Substitutions in a nanobody modelled against calpastatin

Target, calpastatin from Colwelliaceae (possibly a single domain of it): MPLLKFIRAQDKCWQRVCCELSAGKKQSHWIWYVFPQIAGLGHSINAEHYAIESAKQAEDYYKNPKLRLRLKAATEKVLNHQDKSLHDIMGHPDDLKFISSMTLFYLVSQEDIFKQALDTFNHGEYCHETERFLA

Starting nanobody, numbered sequentially along the chain rather than by an antibody scheme: DVQLVESGGGVVQPGGSLRLSCVASGYTISTLLMGWYRQAPGKEREKVAHILINGDINYADSAKGRFTISRDESKNTVYLQMNSLRPEDTAAYYCRAADEGDTLDYWGQGTLVTVSS

Structure prediction before any mutation:
């Protein structure tokens, strides 16, 4: 039920997402459903609609094979541009949303790729608000 | 700029129904994310329902099964059909609109719903 909204949104624009990330510059609006974030951080309609409500929901998201593959592939494409600042790749505030998403999925999955993103783009630091809302 | 005008509020007995309307101007609603929010006296404003450009809908738990959000592009209007109303549904109801990129965020002035015996 809550996972289908992510797949539907991604399916409409996945090639565009991949092209933008491969080029190293996000240019269209997809951050909320490509790099999901814990509830409580954003208050826009999109942020509320695509919010991950709990650690359990983040785990369920990551257990879905399609969503997992896409999250890892998108993260890998961002990492391929580690010669650029995250701000140059994502713009503000999407650079902060990316860090929040990497924090969320590292904390629930322990997959190295999300820690690598935090190390590369945020000095190994978590998004503290994401930690607080998961607690 | 988008202007949002709500109507359809009023006083109704428990178990009754109301339909709220939100007429938008300045933008075509097919390009907007739309939502209904409410604020009871002394409480924080809370989501009731959203409808996204792609047609995805989300309801607050308190609204599921009783309320229906819909839109009519020919009238540039978003509706909230409220059935099986309860005293706890008493609130000012606000229409909200945003653009796809979350750069614009508009609110109506609200319409009052009172559910009382």
């Amino acid at each position: 039920m809550p996972l289908l909204k992510f797949i539907r949104a991604q399916d409409k624009c996945w090639q565009r997402v991949c092209c933008e990330l491969s080029a190293g510059k996000k240019q269209s609006h997809w951050i909320w459903y490509v790099f999901p974030q814990i509830a409580g951080l954003g208050h826009s309609i999109n942020a509320e609609h695509y919010a991950i409500e709990s650690a359990k929901q983040a785990e369920d998201y990551y257990k879905n094979p399609k969503l997992r593959l896409r999250l890892k592939a998108a993260t890998e494409k961002v990492l391929n541009h580690q010669d650029k600042s995250l701000h140059d790749i994502m713009g503000h505030p999407d650079d902060l949303k990316f860090i929040s998403s990497m924090t969320l999925f590292y904390l629930v999955s322990q997959e190295d790729i999300f820690k690598q993103a935090l190390d590369t783009f945020n000095h190994g630091e978590y998004c503290h608000e994401t930690e607080r809302f998961l607690a | 700029d988008v202007q949002l005008v709500e109507s359809g509020g009023g006083v109704v007995q428990p178990g009754g129904s109301l339909r709220l309307s939100c007429v938008a101007s300045g933008y075509t609603i097919s390009t907007l994310l739309m939502g209904w929010y409410r604020q009871a006296p002394g409480k924080e404003r809370e989501k009731v329902a959203h409808i996204l450009i792609n047609g995805d809908i989300n309801y607050a738990d308190s609204a599921k099964g009783r309320f229906t959000i819909s839109r009519d592009e020919s009238k540039n209007t978003v509706y909230l059909q409220m059935n099986s109303l309860r005293p706890e549904d008493t609130a000012a109801y606000y229409c909200r609109a945003a653009d796809e990129g979350d750069t614009l965020d508009y609110w109506g002035q609200g319409t009052l719903v009172t559910v009382s015996s």

All structures and effects on binding described here were computed, and none was measured.

1. G101->L, in CDR3 of the nanobody, was predicted to be severely damaging. The glycine had only grazed H29 and W32 of the target, whereas the leucine rested against H29. That closer contact came with the loss of the hydrogen bonds to target N46 from the backbone of nanobody E100 and from D102. A bulky side chain between these two residues may have distorted the loop, and the starting design remained the baseline.

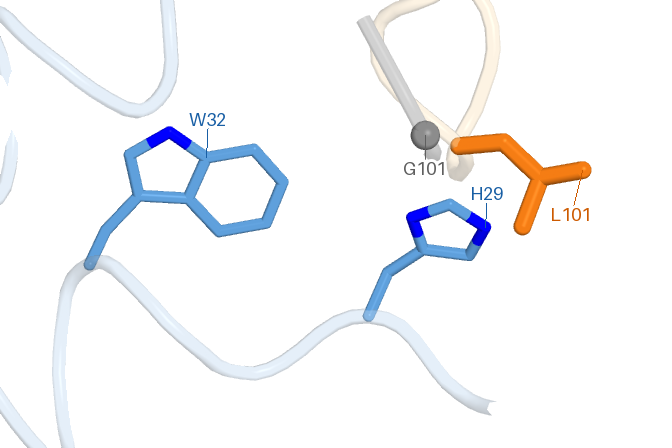
G101->L beside target H29 and W32, with the old residue in gray, the new one in orange and target residues in blue. These views use one predicted model apiece and draw its polar contacts as dashes; the text counts only contacts that most of the models share.

2. N58->D, in CDR2, was predicted to be tolerated, with no real gain or loss. Aspartate brushed target H49 just as asparagine had, so the added charge seemed to matter little at this edge of the interface. The hydrogen bond from nanobody D102 to target N46 disappeared here too, which suggested that losing this bond alone need not be costly. The substitution was not carried forward.

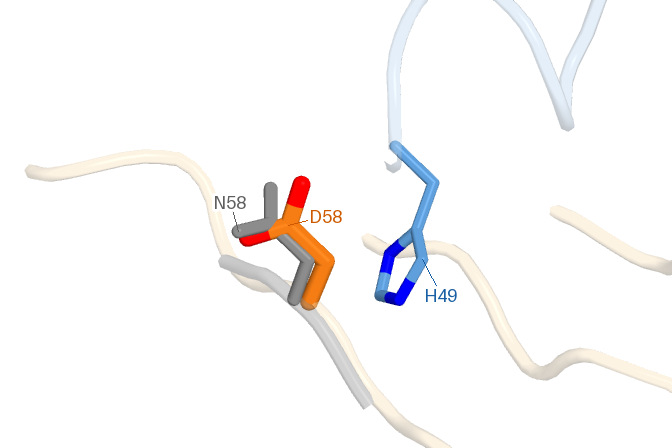
N58->D near target H49.

3. For R96->L, in CDR3, the prediction was a severely damaging effect. The arginine had donated a hydrogen bond to the backbone of target H43 while lying against I45, the kind of double role that suits a long aliphatic stem with a polar tip. Leucine offers hydrocarbon surface but neither the reach nor the donor groups. The variant could not be placed reliably on the target, so it had no trustworthy contacts to compare, and R96 stayed.

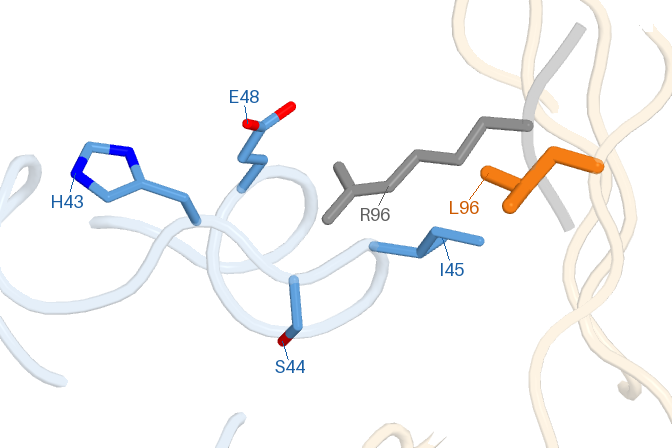
R96->L with target H43, S44, I45 and E48.

4. D102->M was likewise predicted to be severely damaging. In the baseline, this CDR3 aspartate sat against target W32, S44 and N46 and was hydrogen-bonded to the last two. Methionine is longer, uncharged and a poor hydrogen-bond acceptor, and with it no dependable binding mode emerged. The likely inference was that this polar patch needed a compact acceptor, so the aspartate was retained.

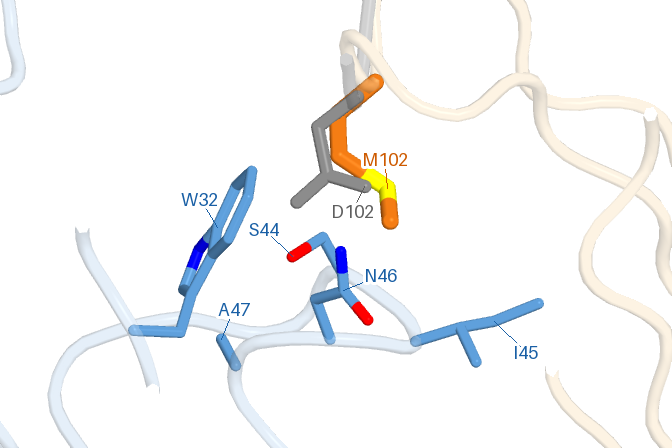
D102->M with target W32, S44, I45, N46 and A47.

5. G101->T was predicted to be damaging, though less so than leucine at the same position. Threonine also made firmer contact with target H29 than glycine had, and the bond from nanobody D102 to target N46 was again lost. This time the backbone bond from nanobody E100 survived, which might account for the milder penalty. Even a small branched side chain appeared to suit the loop less well than glycine, and the baseline was unchanged.

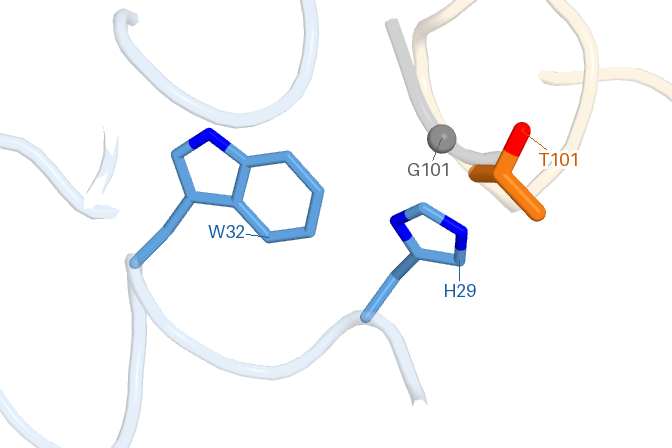
G101->T beside target H29 and W32.

6. In CDR2, L52->P came out as damaging in the prediction. Leucine had lain against the target's helical residues H49 and Y50, whose rings make good partners for a branched hydrophobic side chain. Proline reached less far, only skimming H49 and leaving Y50 behind, and it may also have constrained the backbone. Nanobody R96 picked up a contact with target S44, but this evidently did not compensate, and the leucine was kept.

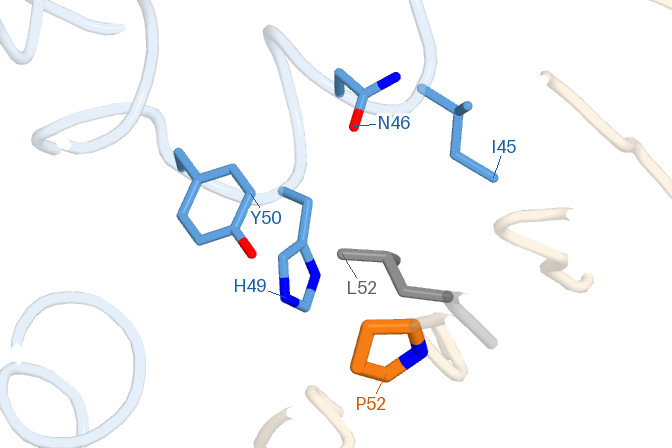
L52->P with target I45, N46, H49 and Y50.

7. I57->G, also in CDR2, was predicted to be damaging. Both residues had only a glancing contact with target H49, so the direct contacts did not explain the result. Elsewhere, nanobody Y37 settled against target E48 and nanobody N58 against target H49, while D102 in CDR3 lost both its hydrogen bond and its packing with target N46. The isoleucine may have supported the shape of CDR2 and thereby the seating of the whole nanobody. It stayed in the baseline.

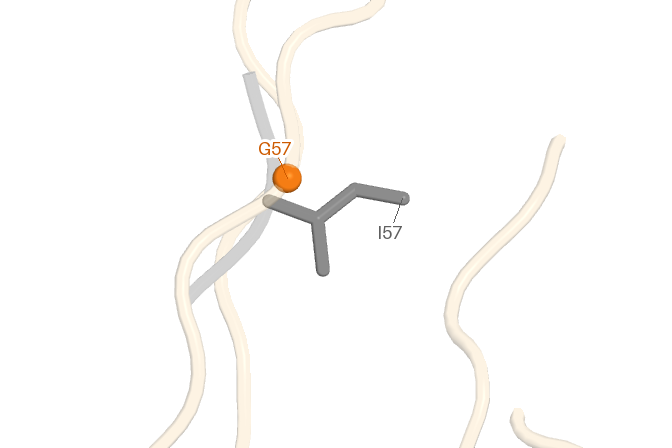
I57->G, with no target residue close enough to be drawn.

8. A severely damaging effect was predicted for R96->P. Proline can provide neither the arginine's hydrogen bond to the backbone of target H43 nor its extended surface against I45, and it could also disturb the strand leading into CDR3. As with leucine, no reliable complex was obtained. What the two replacements shared was the loss of a long hydrogen-bond donor, which pointed to the arginine side chain as an anchor. The variant was set aside.

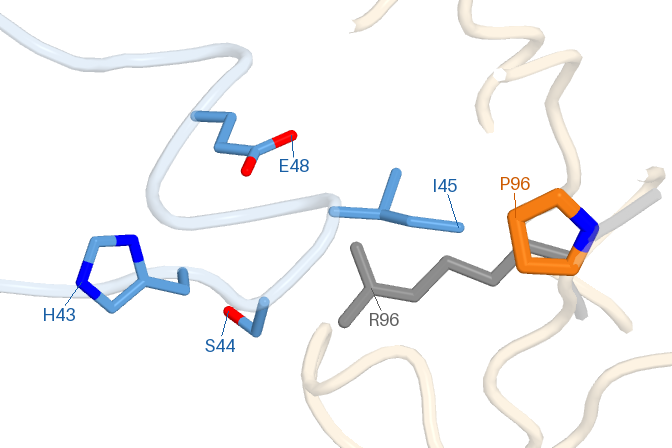
R96->P, with the variant laid onto the baseline's pose, shown with target H43, S44, I45 and E48.

9. L33->N, in CDR1, was predicted to be advantageous. Leucine had simply leaned on target I45. Asparagine, of similar size and shape, preserved that contact and added a hydrogen bond to the neighbouring N46, while nanobody R96 gained a contact with target S44. Position 33 thus faced a boundary between hydrophobic and polar target surface, and an amide could plausibly serve both sides. This variant became the baseline.

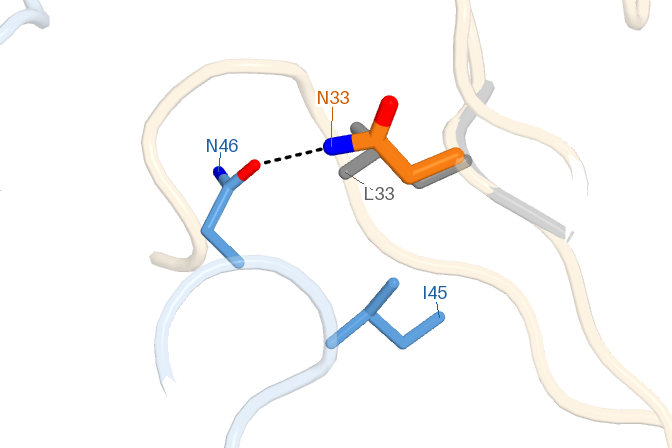
L33->N with target I45 and N46.

10. T31->K was predicted to be tolerated, leaving the design about where it had been. Neither threonine nor lysine at this CDR1 position made a persistent contact with the target. A longer, positively charged side chain apparently found nothing to pair with and nothing to collide with. The substitution was not adopted.

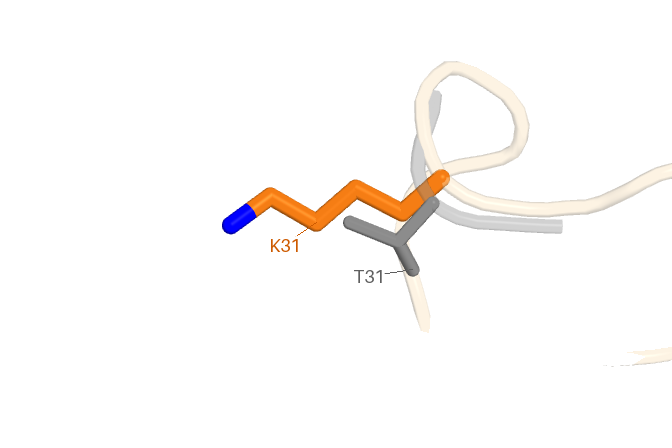
T31->K, with no target residue near enough to be shown.

11. The prediction for A98->T, in CDR3, was that it would be tolerated, without a clear benefit. Alanine had been at the limit of contact with target I45, and the larger threonine closed that gap. The variant also gained a hydrogen bond from nanobody H50 to target E48 and a contact between nanobody L52 and target I45. Why these additions brought no improvement was not evident from the contacts. There seemed to be room for a slightly larger residue here, but the baseline kept its alanine.

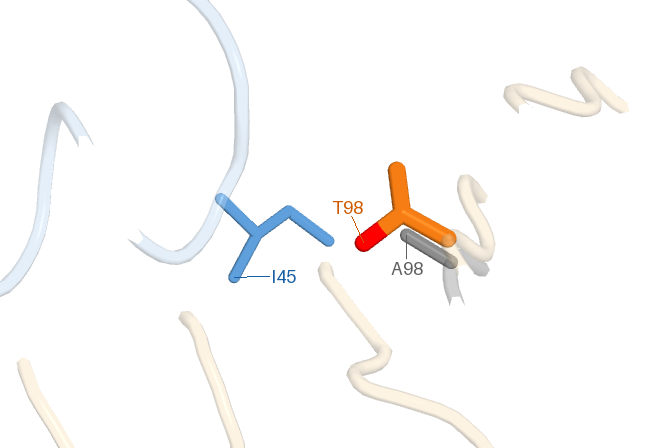
A98->T next to target I45.

12. N33->G was predicted to be damaging. Removing the side chain abolished the hydrogen bond to target N46 and reduced the contact with I45 to a faint one. Both of the asparagine's contributions went together, so the penalty could not be assigned to either alone. Glycine probably left this part of the interface underfilled, and N33 was retained.

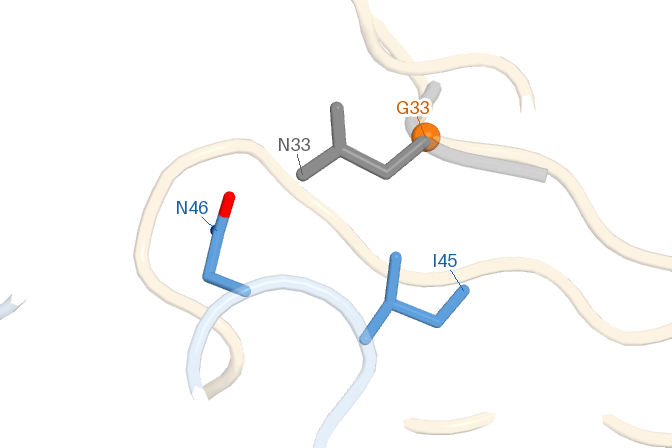
N33->G with target I45 and N46.

13. At the same position, N33->Y was predicted to be severely damaging. Where asparagine had fitted against target I45 and bonded to N46, tyrosine gave no credible docked arrangement. Its ring was presumably too large for the space, and its hydroxyl lies too far from the backbone to stand in for the amide. Taken with leucine and glycine, this suggested a site for a medium-sized side chain, preferably a polar one. The baseline again kept asparagine.

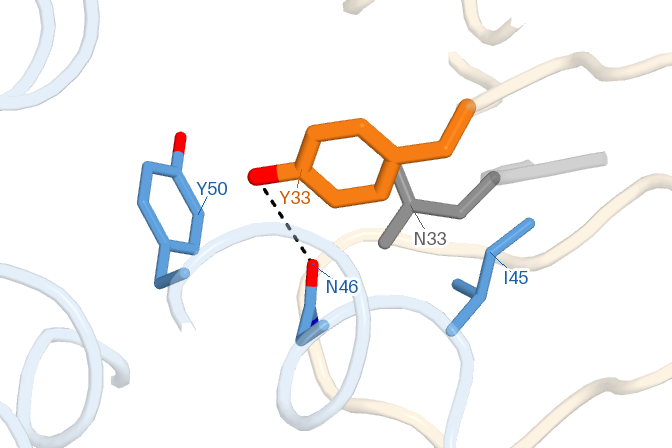
N33->Y with target I45, N46 and Y50.

14. T28->A, in CDR1, was predicted to be tolerated and essentially neutral. The threonine had no lasting contact with the target, and neither did the alanine. Like position 31, this site appeared to lie outside the binding surface, despite belonging to a CDR. The substitution was not taken forward.

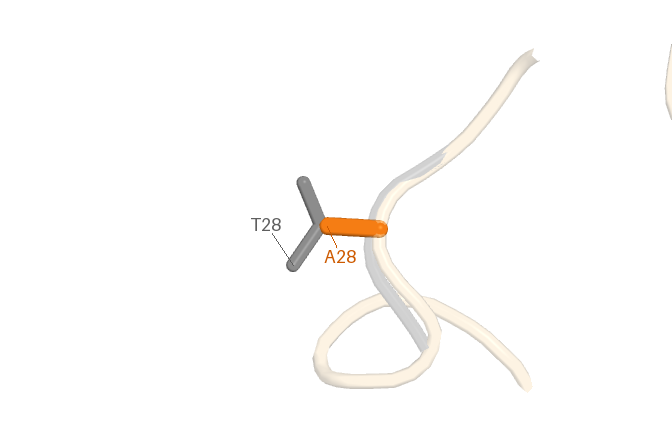
T28->A, with no target residue in drawing range.

15. G35->F, at the end of CDR1, was predicted to be severely damaging. The glycine had been in marginal contact with target I45, around which nanobody N33, H50 and R96 were gathered. With phenylalanine the complex could no longer be modelled with any confidence. The absence of a side chain at position 35 probably left the hollow that received I45, and an aromatic ring would have filled it. Glycine stayed.

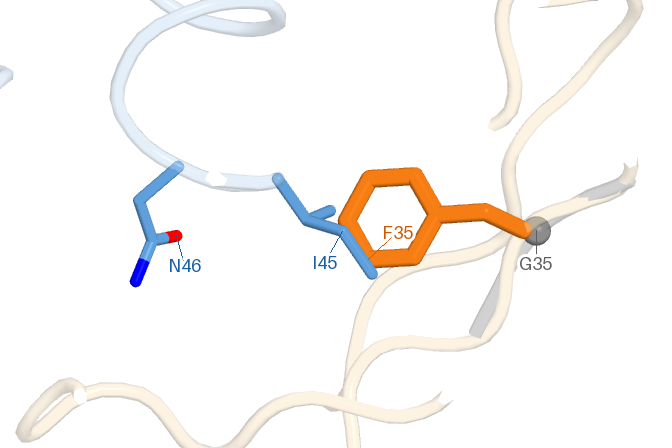
G35->F, with the variant superimposed on the baseline's pose, shown with target I45 and N46.

16. L52->P, now made in the baseline containing N33, was again predicted to be damaging. Proline lay against target H49 this time but still lost the leucine's contact with Y50. Nearby, the backbone of nanobody N54 bonded to target K12, and nanobody D56 met target R8 and formed a backbone hydrogen bond to H49. The bond from nanobody D102 to target N46 was lost. The new CDR2 contacts did not rescue the variant, and the loss of Y50 in both backgrounds suggested that reaching this ring mattered. Leucine was kept.

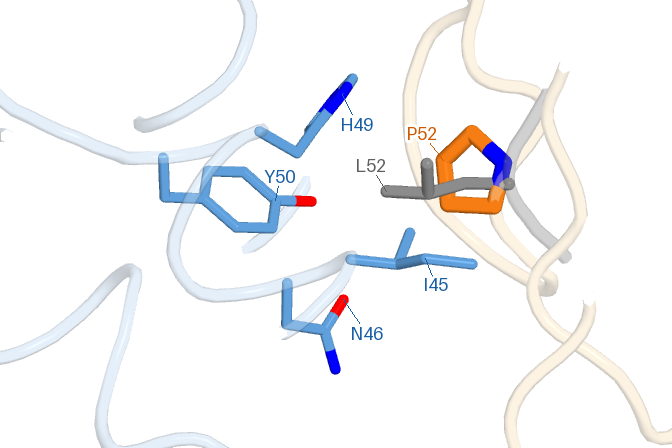
L52->P in the N33 background, with target I45, N46, H49 and Y50.

17. N58->G was predicted to be advantageous. Asparagine had been only loosely in touch with target H49, and glycine made no consistent target contact at all, so the benefit appeared to be indirect. Nanobody H50 now lay against H49 and hydrogen-bonded to it, and nanobody D56 also closed in on that histidine, although R96 gave up its contact with target S44. Removing the side chain may have given CDR2 the room or flexibility to settle around H49, which the similarly sized aspartate in variant 2 would not have done. This variant became the baseline.

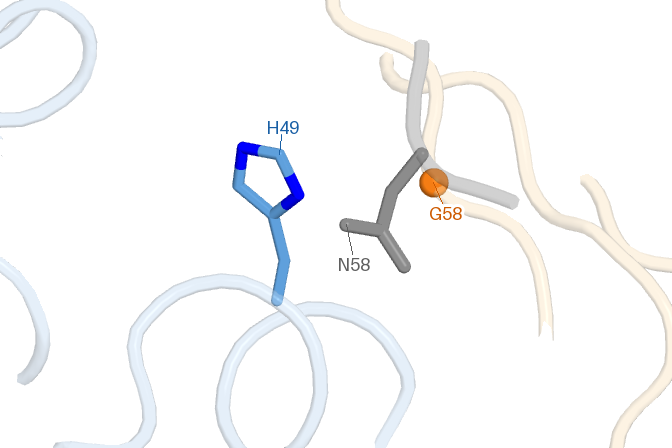
N58->G near target H49.

18. G101->Q was predicted to be damaging. Like leucine and threonine before it, glutamine pressed against target H29, where glycine had only skirted H29 and W32. Nanobody Y37 gained packing against target E48, and no hydrogen bond was lost elsewhere, so broken bonds to N46 could not be the general explanation at this position. Hydrophobic and polar replacements had both fared worse, which suggested a need for glycine's small size or backbone freedom. The baseline was left as it was.

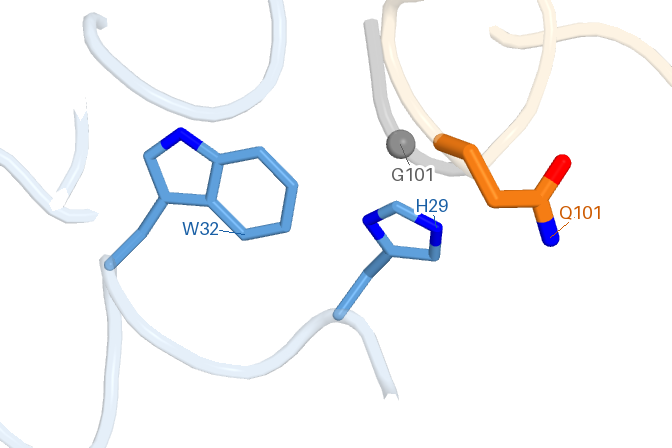
G101->Q beside target H29 and W32.

The best design overall carried L33->N + N58->G and was predicted to be a large improvement on the start, with a confidently modelled interface. Its sequence was: DVQLVESGGGVVQPGGSLRLSCVASGYTISTLNMGWYRQAPGKEREKVAHILINGDIGYADSAKGRFTISRDESKNTVYLQMNSLRPEDTAAYYCRAADEGDTLDYWGQGTLVTVSS

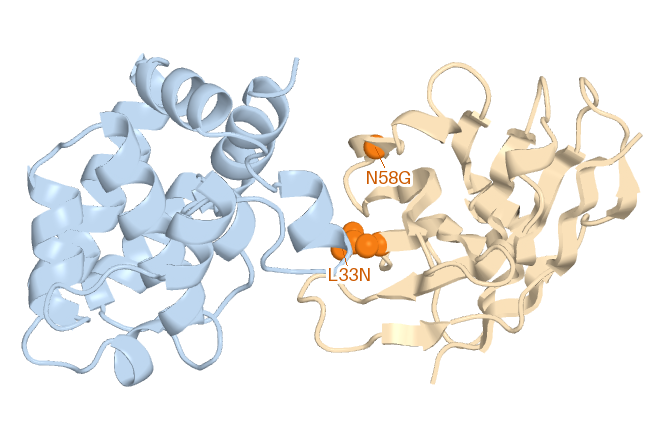
The whole final complex, with the target in pale blue, the nanobody in pale orange and the side chains that differ from the start as orange spheres.

In the final model, the interface centred on the target stretch from H43 to Y50. Target I45 was enclosed by nanobody N33, H50 and R96, with R96 also bonded to the backbone of target H43. Nanobody D102 lay against target W32 and bonded to S44 and to both the side chain and backbone of N46, which also engaged the backbone of nanobody E100. The bond from nanobody N33 to N46 seen in variant 9 was absent from this model, so its importance remained uncertain. Framework Y37 bonded to target E48. In CDR2, H50 and D56 bonded to target H49, L52 covered H49 and Y50, and D56 formed a salt bridge with target R8. Nanobody Y37, H50, D56 and E100 were never substituted, so their roles rested on modelled contacts alone.

For this target, the predictions favored a nanobody with a long hydrogen-bond donor, arginine, at 96, a compact acceptor, aspartate, at 102, a medium-sized polar residue, asparagine, at 33, and a hydrophobic side chain at 52 long enough to reach target Y50. They also favored glycine at 35, 58 and 101 and isoleucine over glycine at 57, while the substitutions tried at 28, 31 and 98 made little difference. They argued against aromatic bulk at 33 or 35, an empty position 33, proline at 52 or 96, hydrophobic replacements for the charged anchors at 96 and 102, and adding a side chain at 101 to reach target H29.